# Changing a nanobody against anti-sigma F factor antagonist

The target is the anti-sigma F factor antagonist from Clostridiaceae.

Target sequence: MNLEFCKKGNILIITLCGELDHNSAEEVRVRVDDRIDRDNIKKAVLDFSRVTFMDSSGIGAVLGRYKKLSNKGGMLCIAMPNKNVSRIFELAGLYKIIKNYDTVDEAVRCI

Starting nanobody, numbered sequentially along its chain: EVQLVESGGGLVEAGGSLRLSCVASGLTSGLSIMAWFRQVPGQEREFVSHILSAGGLTYYADSVKGRFTISRDNAKNAMYLQMNELKPDDTAVYYCAASRRLSEEMLTVSGYDFWGQGTQVTVSS

In silico complex, binder last:
Amino acid sequence: MNLEFCKKGNILIITLCGELDHNSAEEVRVRVDDRIDRDNIKKAVLDFSRVTFMDSSGIGAVLGRYKKLSNKGGMLCIAMPNKNVSRIFELAGLYKIIKNYDTVDEAVRCI
Amino acid sequence: EVQLVESGGGLVEAGGSLRLSCVASGLTSGLSIMAWFRQVPGQEREFVSHILSAGGLTYYADSVKGRFTISRDNAKNAMYLQMNELKPDDTAVYYCAASRRLSEEMLTVSGYDFWGQGTQVTVSS
């Protein structure tokens, strides 16, 4: 799992590259939470465009970041998941609380 | 070992309501997901609804959406299904299911490791 961070204004864009599974979910938690804390981030976009595989282990990683930002009065959304990843999010019921966008630019405009 | 026991089934008129309960006992720590399935004799078990421990996230089969509400009480190791506007087509044995792991098979029997013995729901016309 490779992570890239970019800021647009006060919004952190977190690009996930590779497989988000039981092996990588903890790394995502540690690195994303560290960056959120260091830069006092309140709004973030999880860019899934380069995620090739995700199992249900990724639900906890996404929910944890969502709750962390919500507790700070901020928000988290998802951009560009592939068809299989989006199915996991839908079946878990995640889209009821976390919005999904077709592009990162759209996500940034709406949060 | 986890044991699941369902209760609350019975006979009800169409349009009526029932509340099913499922209580987990034994080694119940780490149950990430609990679900309701139902089965009509001669058919496969059909997914009804599930609820995750994380965030209380829920999902419903289209046939019950808007009529059934799943909930969970982690302190009591219990899950509930409030069934409103019941139809004769809802007649089935209802099963509680659970797993410590989430999987892509959350809508099928293969996604669940622990099962109750079922409770009968009969909806008369």

All structures, and all verdicts on whether binding rises, falls or holds, are computed rather than measured.

## 1. Leu57Phe/Leu107Ile

How does the starting nanobody fare with Leu57Phe/Leu107Ile?

It is predicted to bind far more weakly. Leu57 in CDR2 originally rests against target Leu63, Ala92, Gly93 and Leu94, and Leu107 in CDR3 against target Leu91. The candidate cannot be placed reliably. Both changes remain hydrophobic, so shape may be the problem.

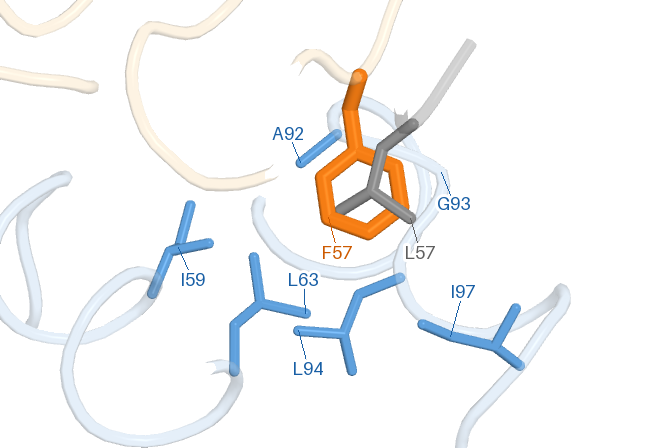
Leu57Phe near target Leu63, Ala92 and Leu94, with the old side chain gray, the new one orange and target residues blue. Throughout, dashed lines are the polar contacts of just the one model drawn; the text follows the consensus of the predictions, so the two can differ.

## 2. Thr58Arg/Tyr59Phe/Glu104Tyr

What does Thr58Arg/Tyr59Phe/Glu104Tyr do?

It is computed to be unfavorable. In the incumbent, the best design so far, Thr58 makes a backbone hydrogen bond to target Lys96, Tyr59 lies against target Leu91, and Glu104 in CDR3 grazes target Arg87, Ile88 and Leu91. The new contacts are uncertain, and no single change can be blamed.

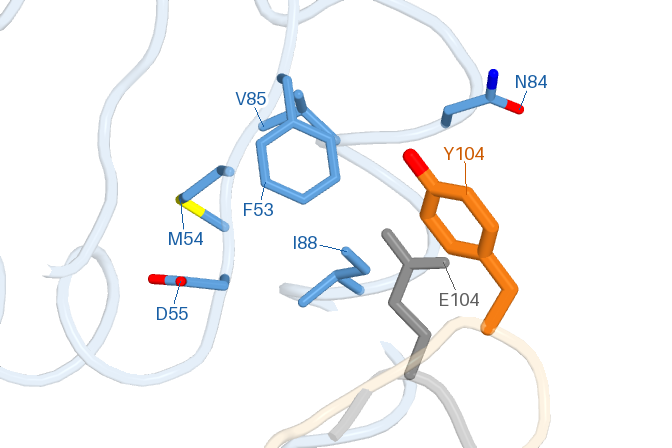
Glu104Tyr with target Phe53, Asn84 and Ile88.

## 3. Leu102Gly

Does Leu102Gly help or hurt?

The candidate comes out behind in the prediction. Leu102 in CDR3 leans on Ser56 in a target helix, and with glycine no dependable pose emerges. Removing the side chain probably sacrifices that packing and may loosen the loop.

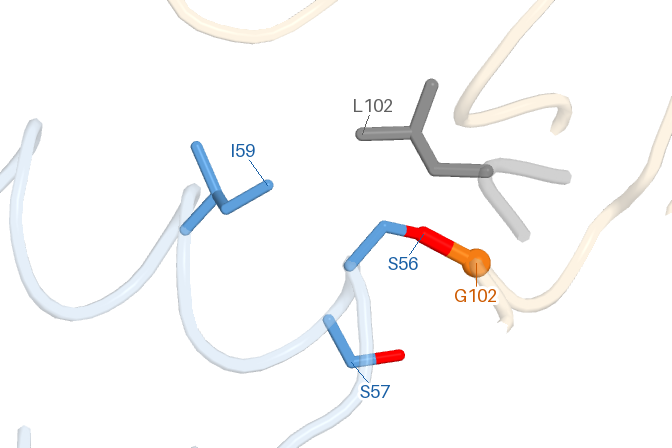
Leu102Gly beside target Ser56, Ser57 and Ile59.

## 4. Ala54Leu/Thr58Ala/Ser103Gly

What follows from Ala54Leu/Thr58Ala/Ser103Gly?

The combination is computed to be strongly unfavorable. Beforehand, Ala54 brushes target Leu63, Thr58 bonds to target Lys96, and Ser103 has no lasting contact; afterward, the placement is unresolved. Alanine can still make backbone bonds, so crowding at 54 or flexibility at 103 may contribute.

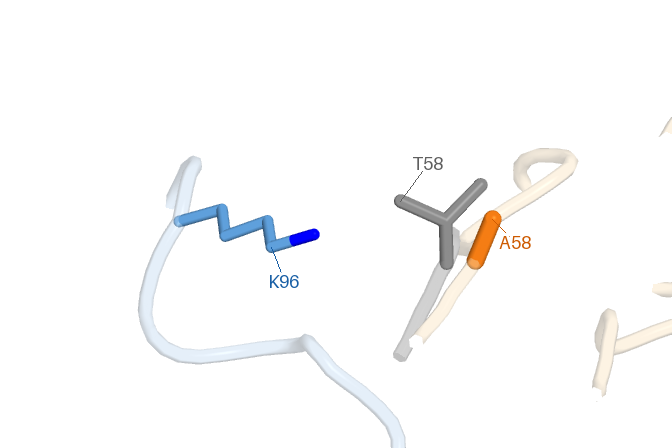
Thr58Ala next to target Lys96.

## 5. Gly55Glu/Leu57Tyr/Met106Ile

How does Gly55Glu/Leu57Tyr/Met106Ile compare with the incumbent?

It comes out far behind in the prediction. Gly55 has no steady partner, but Leu57 covers the target's patch around Leu63 and Met106 meets target Leu91. A polar hydroxyl on that patch or a branched side chain at 106 could fit poorly, though no trustworthy structure confirms either.

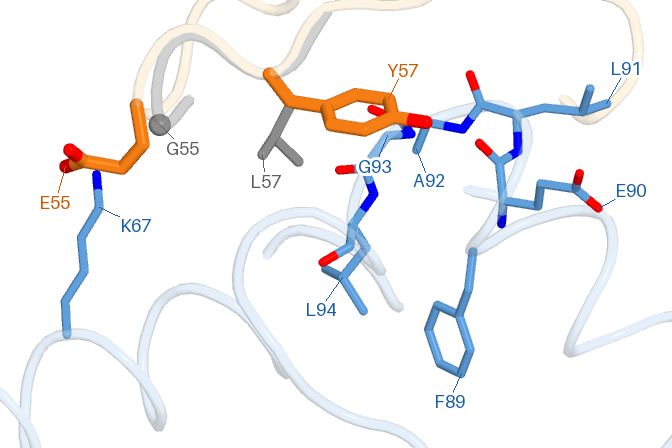
Leu57Tyr/Gly55Glu laid onto the earlier pose, near target Lys67, Ala92 and Leu94.

## 6. Ser53Thr/Ser103Thr/Val109Pro

What is the effect of Ser53Thr/Ser103Thr/Val109Pro?

This candidate is predicted to bind more tightly and becomes the incumbent. None of the old residues contacts the target consistently, and of the new ones only Thr103 reaches it, grazing target Ile88. Elsewhere, binder His50 gains packing against target Ala92, and binder Leu52 against target Ile59. Threonine and proline restrict the backbone, so the benefit may come indirectly from better-positioned loops.

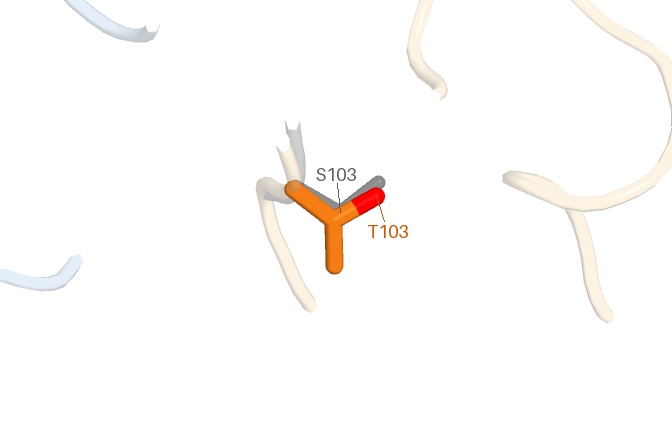
Ser103Thr, with the old binder laid onto the new pose and no target residue close enough to draw.

## 7. Leu57Phe/Tyr59Met

How does this incumbent respond to Leu57Phe/Tyr59Met?

The pair is computed to be highly unfavorable. It puts a rigid ring where leucine meets target Leu63, Ala92, Gly93 and Leu94, and removes the ring lying against target Leu91. Either could spoil the fit, but the resulting contacts cannot be established.

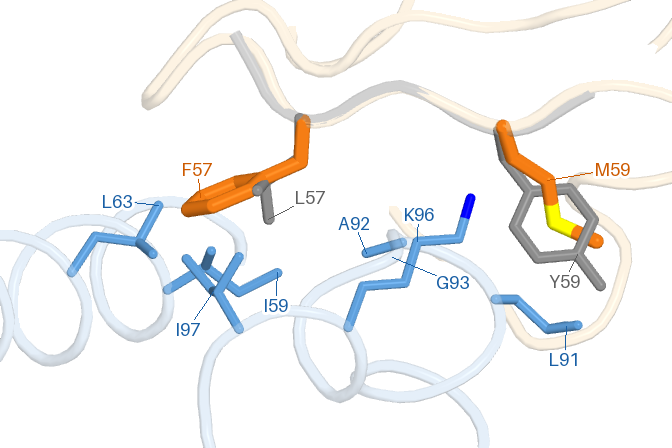
Leu57Phe/Tyr59Met laid onto the earlier pose, with target Leu63, Leu91 and Lys96.

## 8. Ser32Gln/His50Leu/Met106Val

Where does Ser32Gln/His50Leu/Met106Val land?

It comes out far behind in the prediction. In the incumbent, Ser32 in CDR1 hydrogen-bonds to target Ser56, His50 bonds to the backbone of target Leu91, and Met106 spans target Ile88, Leu91 and Ala92. The candidate's pose is unreliable, but leucine's side chain cannot hydrogen-bond and valine lacks methionine's reach, both plausible costs.

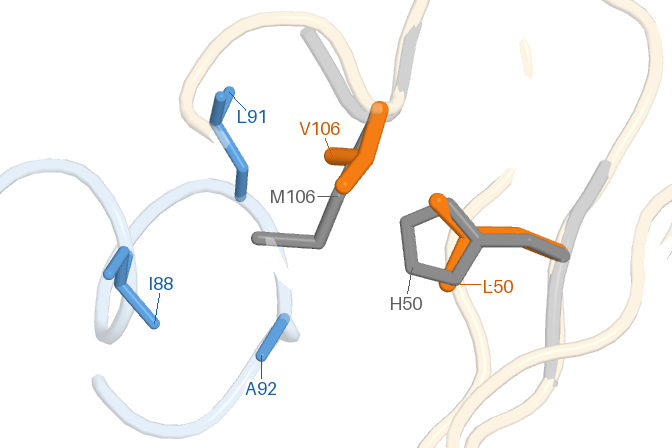
Met106Val/His50Leu laid onto the earlier pose, beside target Ile88, Leu91 and Ala92.

## 9. Thr58Tyr

What happens with Thr58Tyr?

The nanobody is predicted to bind more weakly. Thr58 only skims target Ala92, Gly93 and Lys96 in this incumbent, whereas Tyr58 lies against Lys96 and makes a backbone hydrogen bond to it. However, binder His50 loses its packing on target Ala92. A local gain may therefore disturb a more useful fit elsewhere.

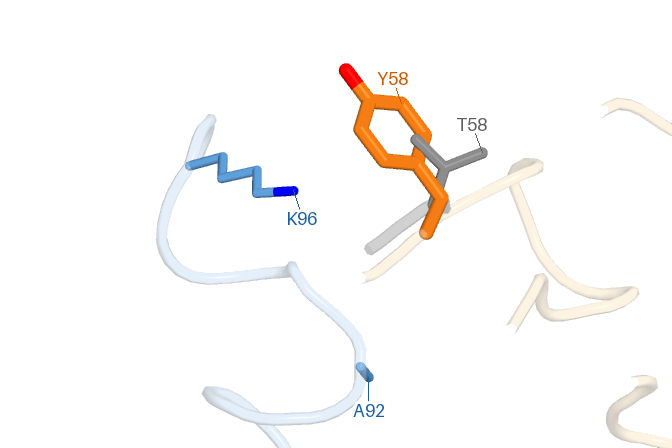
Thr58Tyr with target Ala92 and Lys96.

## 10. Ser32Thr/Tyr59Met/Leu107Phe

Does Ser32Thr/Tyr59Met/Leu107Phe help or hurt?

It is computed to be very unfavorable. Ser32 supplies the bond to target Ser56, while Tyr59 and Leu107 both press on target Leu91. No clear arrangement emerges afterward. Threonine keeps a hydroxyl, so reshaped packing around target Leu91 is a reasonable, unproven suspect.

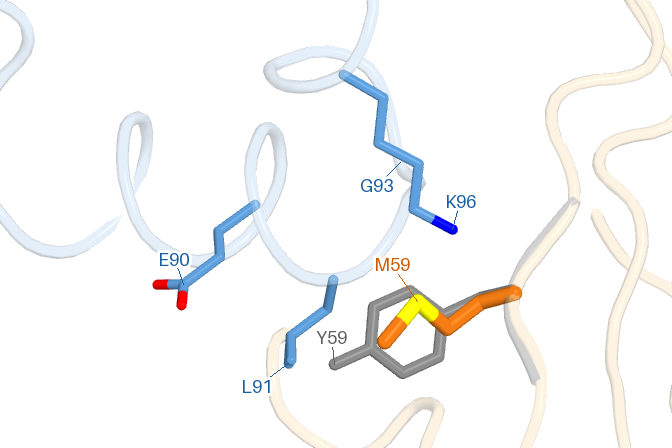
Tyr59Met laid onto the earlier pose, near target Glu90, Leu91 and Lys96.

## 11. Leu52Phe/Leu57Tyr/Leu107Pro

How does Leu52Phe/Leu57Tyr/Leu107Pro fare?

The candidate is predicted to bind much more weakly. All three leucines cover nonpolar target surface: Leu52 at Ile59 and Ala92, Leu57 around Leu63, and Leu107 at Leu91. The new geometry is uncertain, but rings may crowd CDR2 and proline may distort CDR3.

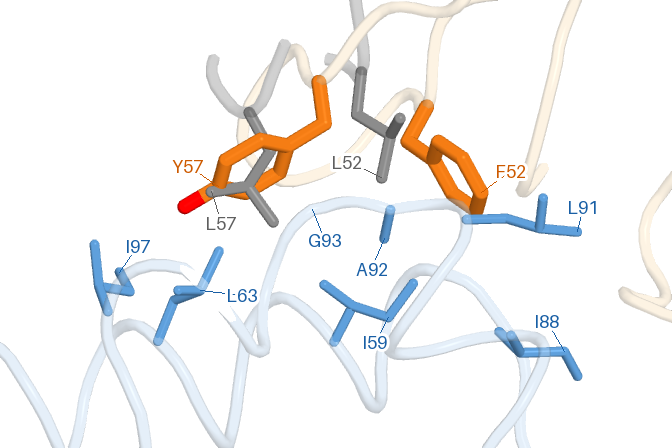
Leu57Tyr/Leu52Phe among target Ile59, Leu63 and Ala92.

## 12. Thr53Arg/Glu104Ser

What follows from Thr53Arg/Glu104Ser?

The pair comes out ahead in the prediction, and both changes are carried forward. Position 53 in CDR2 has no persistent contact before or after. Glu104 rests against target Arg87, whereas Ser104 only brushes target Ile88 and Leu91. The contacts do not explain the gain, which comes despite removing a negative charge beside an arginine.

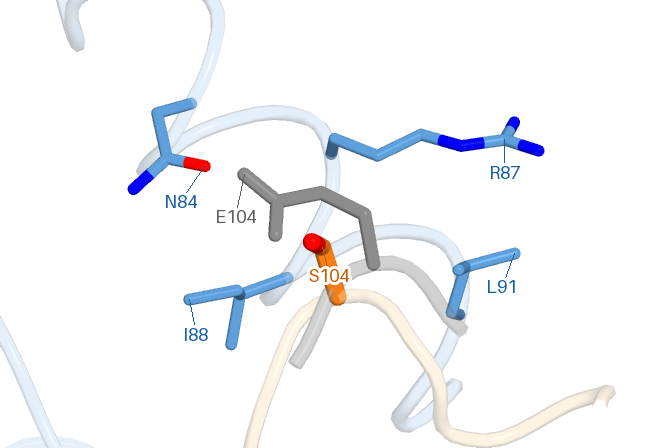
Glu104Ser near target Arg87, Ile88 and Leu91.

## 13. His50Asp/Met106Lys

What does His50Asp/Met106Lys do?

It is computed to be strongly unfavorable. His50 bonds to the target's Leu91 backbone and touches its Ala92, while Met106 covers target Ile88, Leu91 and Ala92. The candidate finds no convincing placement. Burying charges against this nonpolar surface would probably cost hydration with little in return.

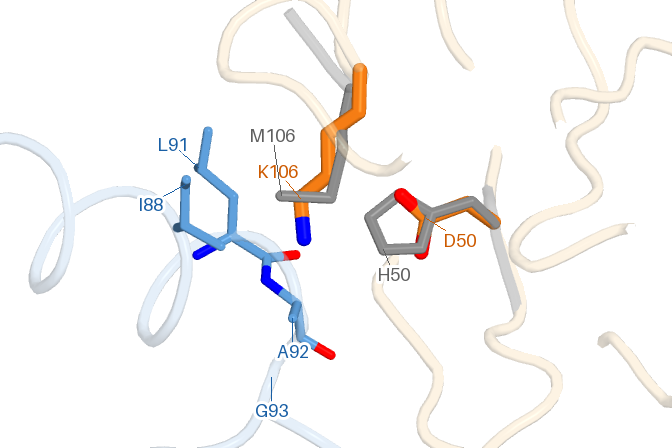
Met106Lys/His50Asp laid onto the earlier pose, with target Ile88, Leu91 and Ala92.

## 14. Ser104Pro

How does Ser104Pro compare with the incumbent?

It is computed to be about neutral, so serine stays. Proline packs against target Arg87 and Ile88, where serine only grazes target Ile88 and Leu91. Binder His50 meanwhile loses its packing with target Ala92, and the effects may cancel.

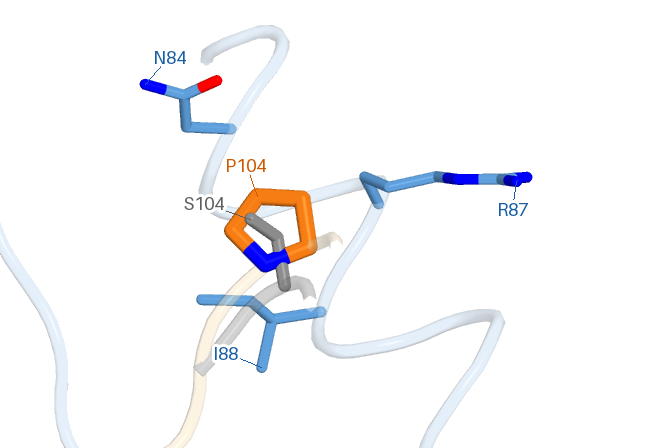
Ser104Pro beside target Asn84, Arg87 and Ile88.

## 15. His50Ile

What is the effect of His50Ile?

The candidate is predicted to bind far more weakly. Histidine both packs against target Ala92 and bonds to the backbone of target Leu91; with isoleucine, the pose is undetermined. Losing that bond probably matters. Leucine and aspartate also appear here in losing combinations, consistent with a need for histidine's particular shape and bonding.

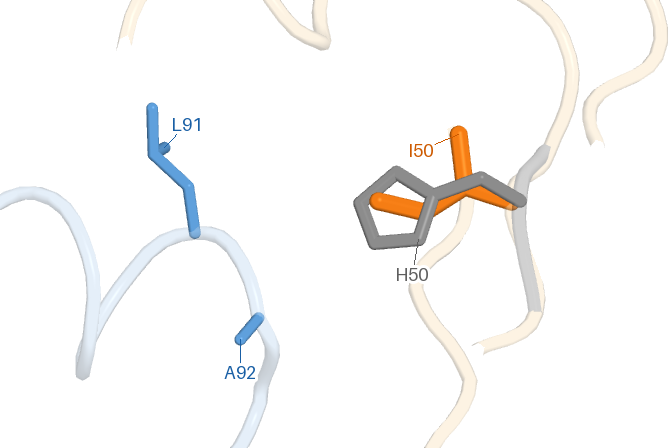
His50Ile laid onto the earlier pose, next to target Leu91 and Ala92.

## 16. Leu52Trp/Gly55Ile

Where does Leu52Trp/Gly55Ile land?

It comes out well behind in the prediction, by a large margin. Leu52 fits against target Ile59 and Ala92, and Gly55 just reaches target Leu63. The new contacts are unknown, but tryptophan may be too bulky, and isoleucine may resist a turn that glycine permits.

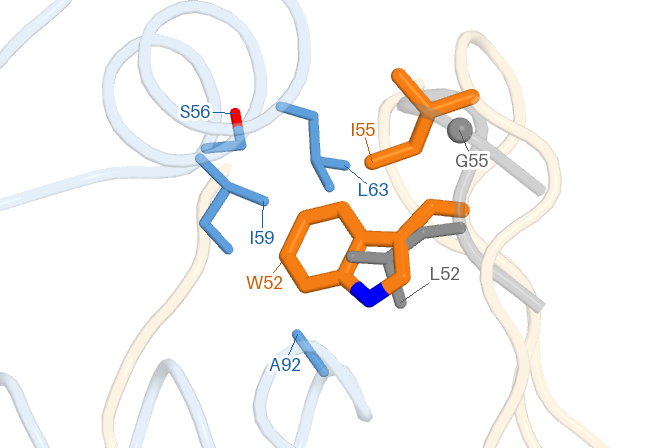
Leu52Trp/Gly55Ile with target Ile59, Leu63 and Ala92.

## 17. Leu52Phe/Arg100Glu/Leu107Trp

What happens with Leu52Phe/Arg100Glu/Leu107Trp?

The set is computed to be highly unfavorable. It enlarges the side chains facing target Ile59, Ala92 and Leu91, and reverses the charge of a CDR3 residue that skims target Ser56. Crowding is plausible, but without a reliable complex or separate changes the cause stays open.

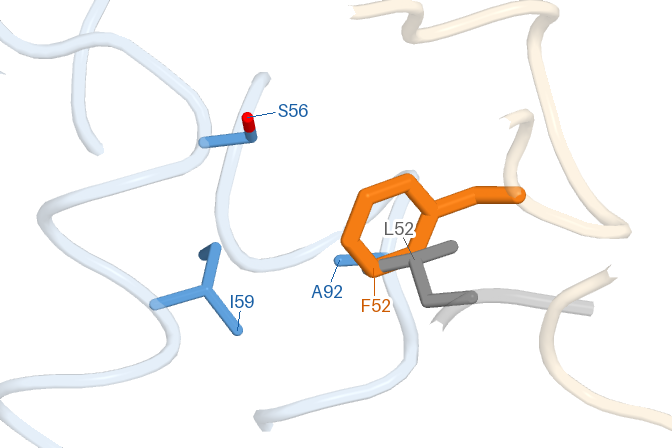
Leu52Phe near target Ser56, Ile59 and Ala92.

## 18. Leu57Phe

How does Leu57Phe fare alone?

The nanobody is predicted to bind much more weakly. Leucine nestles against target Leu63, Ala92, Gly93 and Leu94, while the phenylalanine version cannot be positioned with confidence. This patch seems to suit a branched aliphatic side chain better than a flat ring, consistent with every earlier aromatic replacement here.

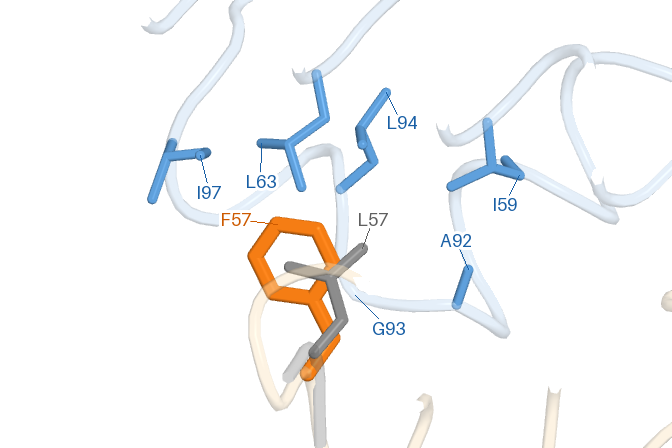
Leu57Phe among target Leu63, Ala92, Gly93 and Leu94.

## 19. Ser104Thr

Does Ser104Thr help or hurt?

It is computed to be favorable and is kept. Serine's light touch on target Ile88 and Leu91 gives way to packing against target Arg87. Glutamate and proline also reach that arginine, so the contact alone is an incomplete explanation. Threonine may add packing through its methyl group while staying small and retaining a hydroxyl.

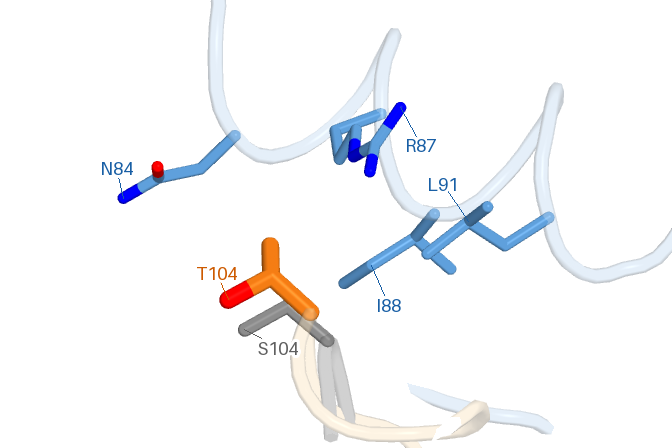
Ser104Thr beside target Arg87, Ile88 and Leu91.

## What this target wants from a binder

The best design overall carries Ser53Arg/Ser103Thr/Glu104Thr/Val109Pro. It comes out far ahead of the start in the prediction, with a moderately confident interface.

Final sequence: EVQLVESGGGLVEAGGSLRLSCVASGLTSGLSIMAWFRQVPGQEREFVSHILRAGGLTYYADSVKGRFTISRDNAKNAMYLQMNELKPDDTAVYYCAASRRLTTEMLTPSGYDFWGQGTQVTVSS

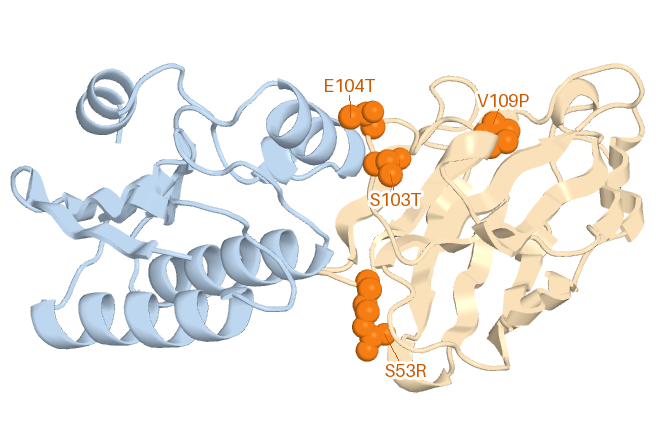
The whole final complex, with the target pale blue, the binder pale orange and side chains that differ from the start as orange spheres.

The predictions favor closely fitted hydrophobic side chains on the target's helices. Binder Leu52, Ala54 and Leu102 meet target Ile59, binder Leu57 covers the target's Leu63 patch, and binder Tyr59, Met106 and Leu107 surround target Leu91. Hydrogen bonds link binder His50 to the target's Leu91 backbone, Ser32 to target Ser56, and Thr58, through a backbone bond, to target Lys96.

Single changes most directly support keeping His50, Leu57, Thr58 and Leu102, and choosing threonine over serine at 104. The predicted gains come from positions around the main contacts, with those contact residues left intact.

The predictions disfavor a ring at 57, an aliphatic replacement at 50, tyrosine at 58 and glycine at 102. Aromatics at 52 or 107 and replacements of Tyr59 or Met106 also look risky, though that evidence comes only from combined changes.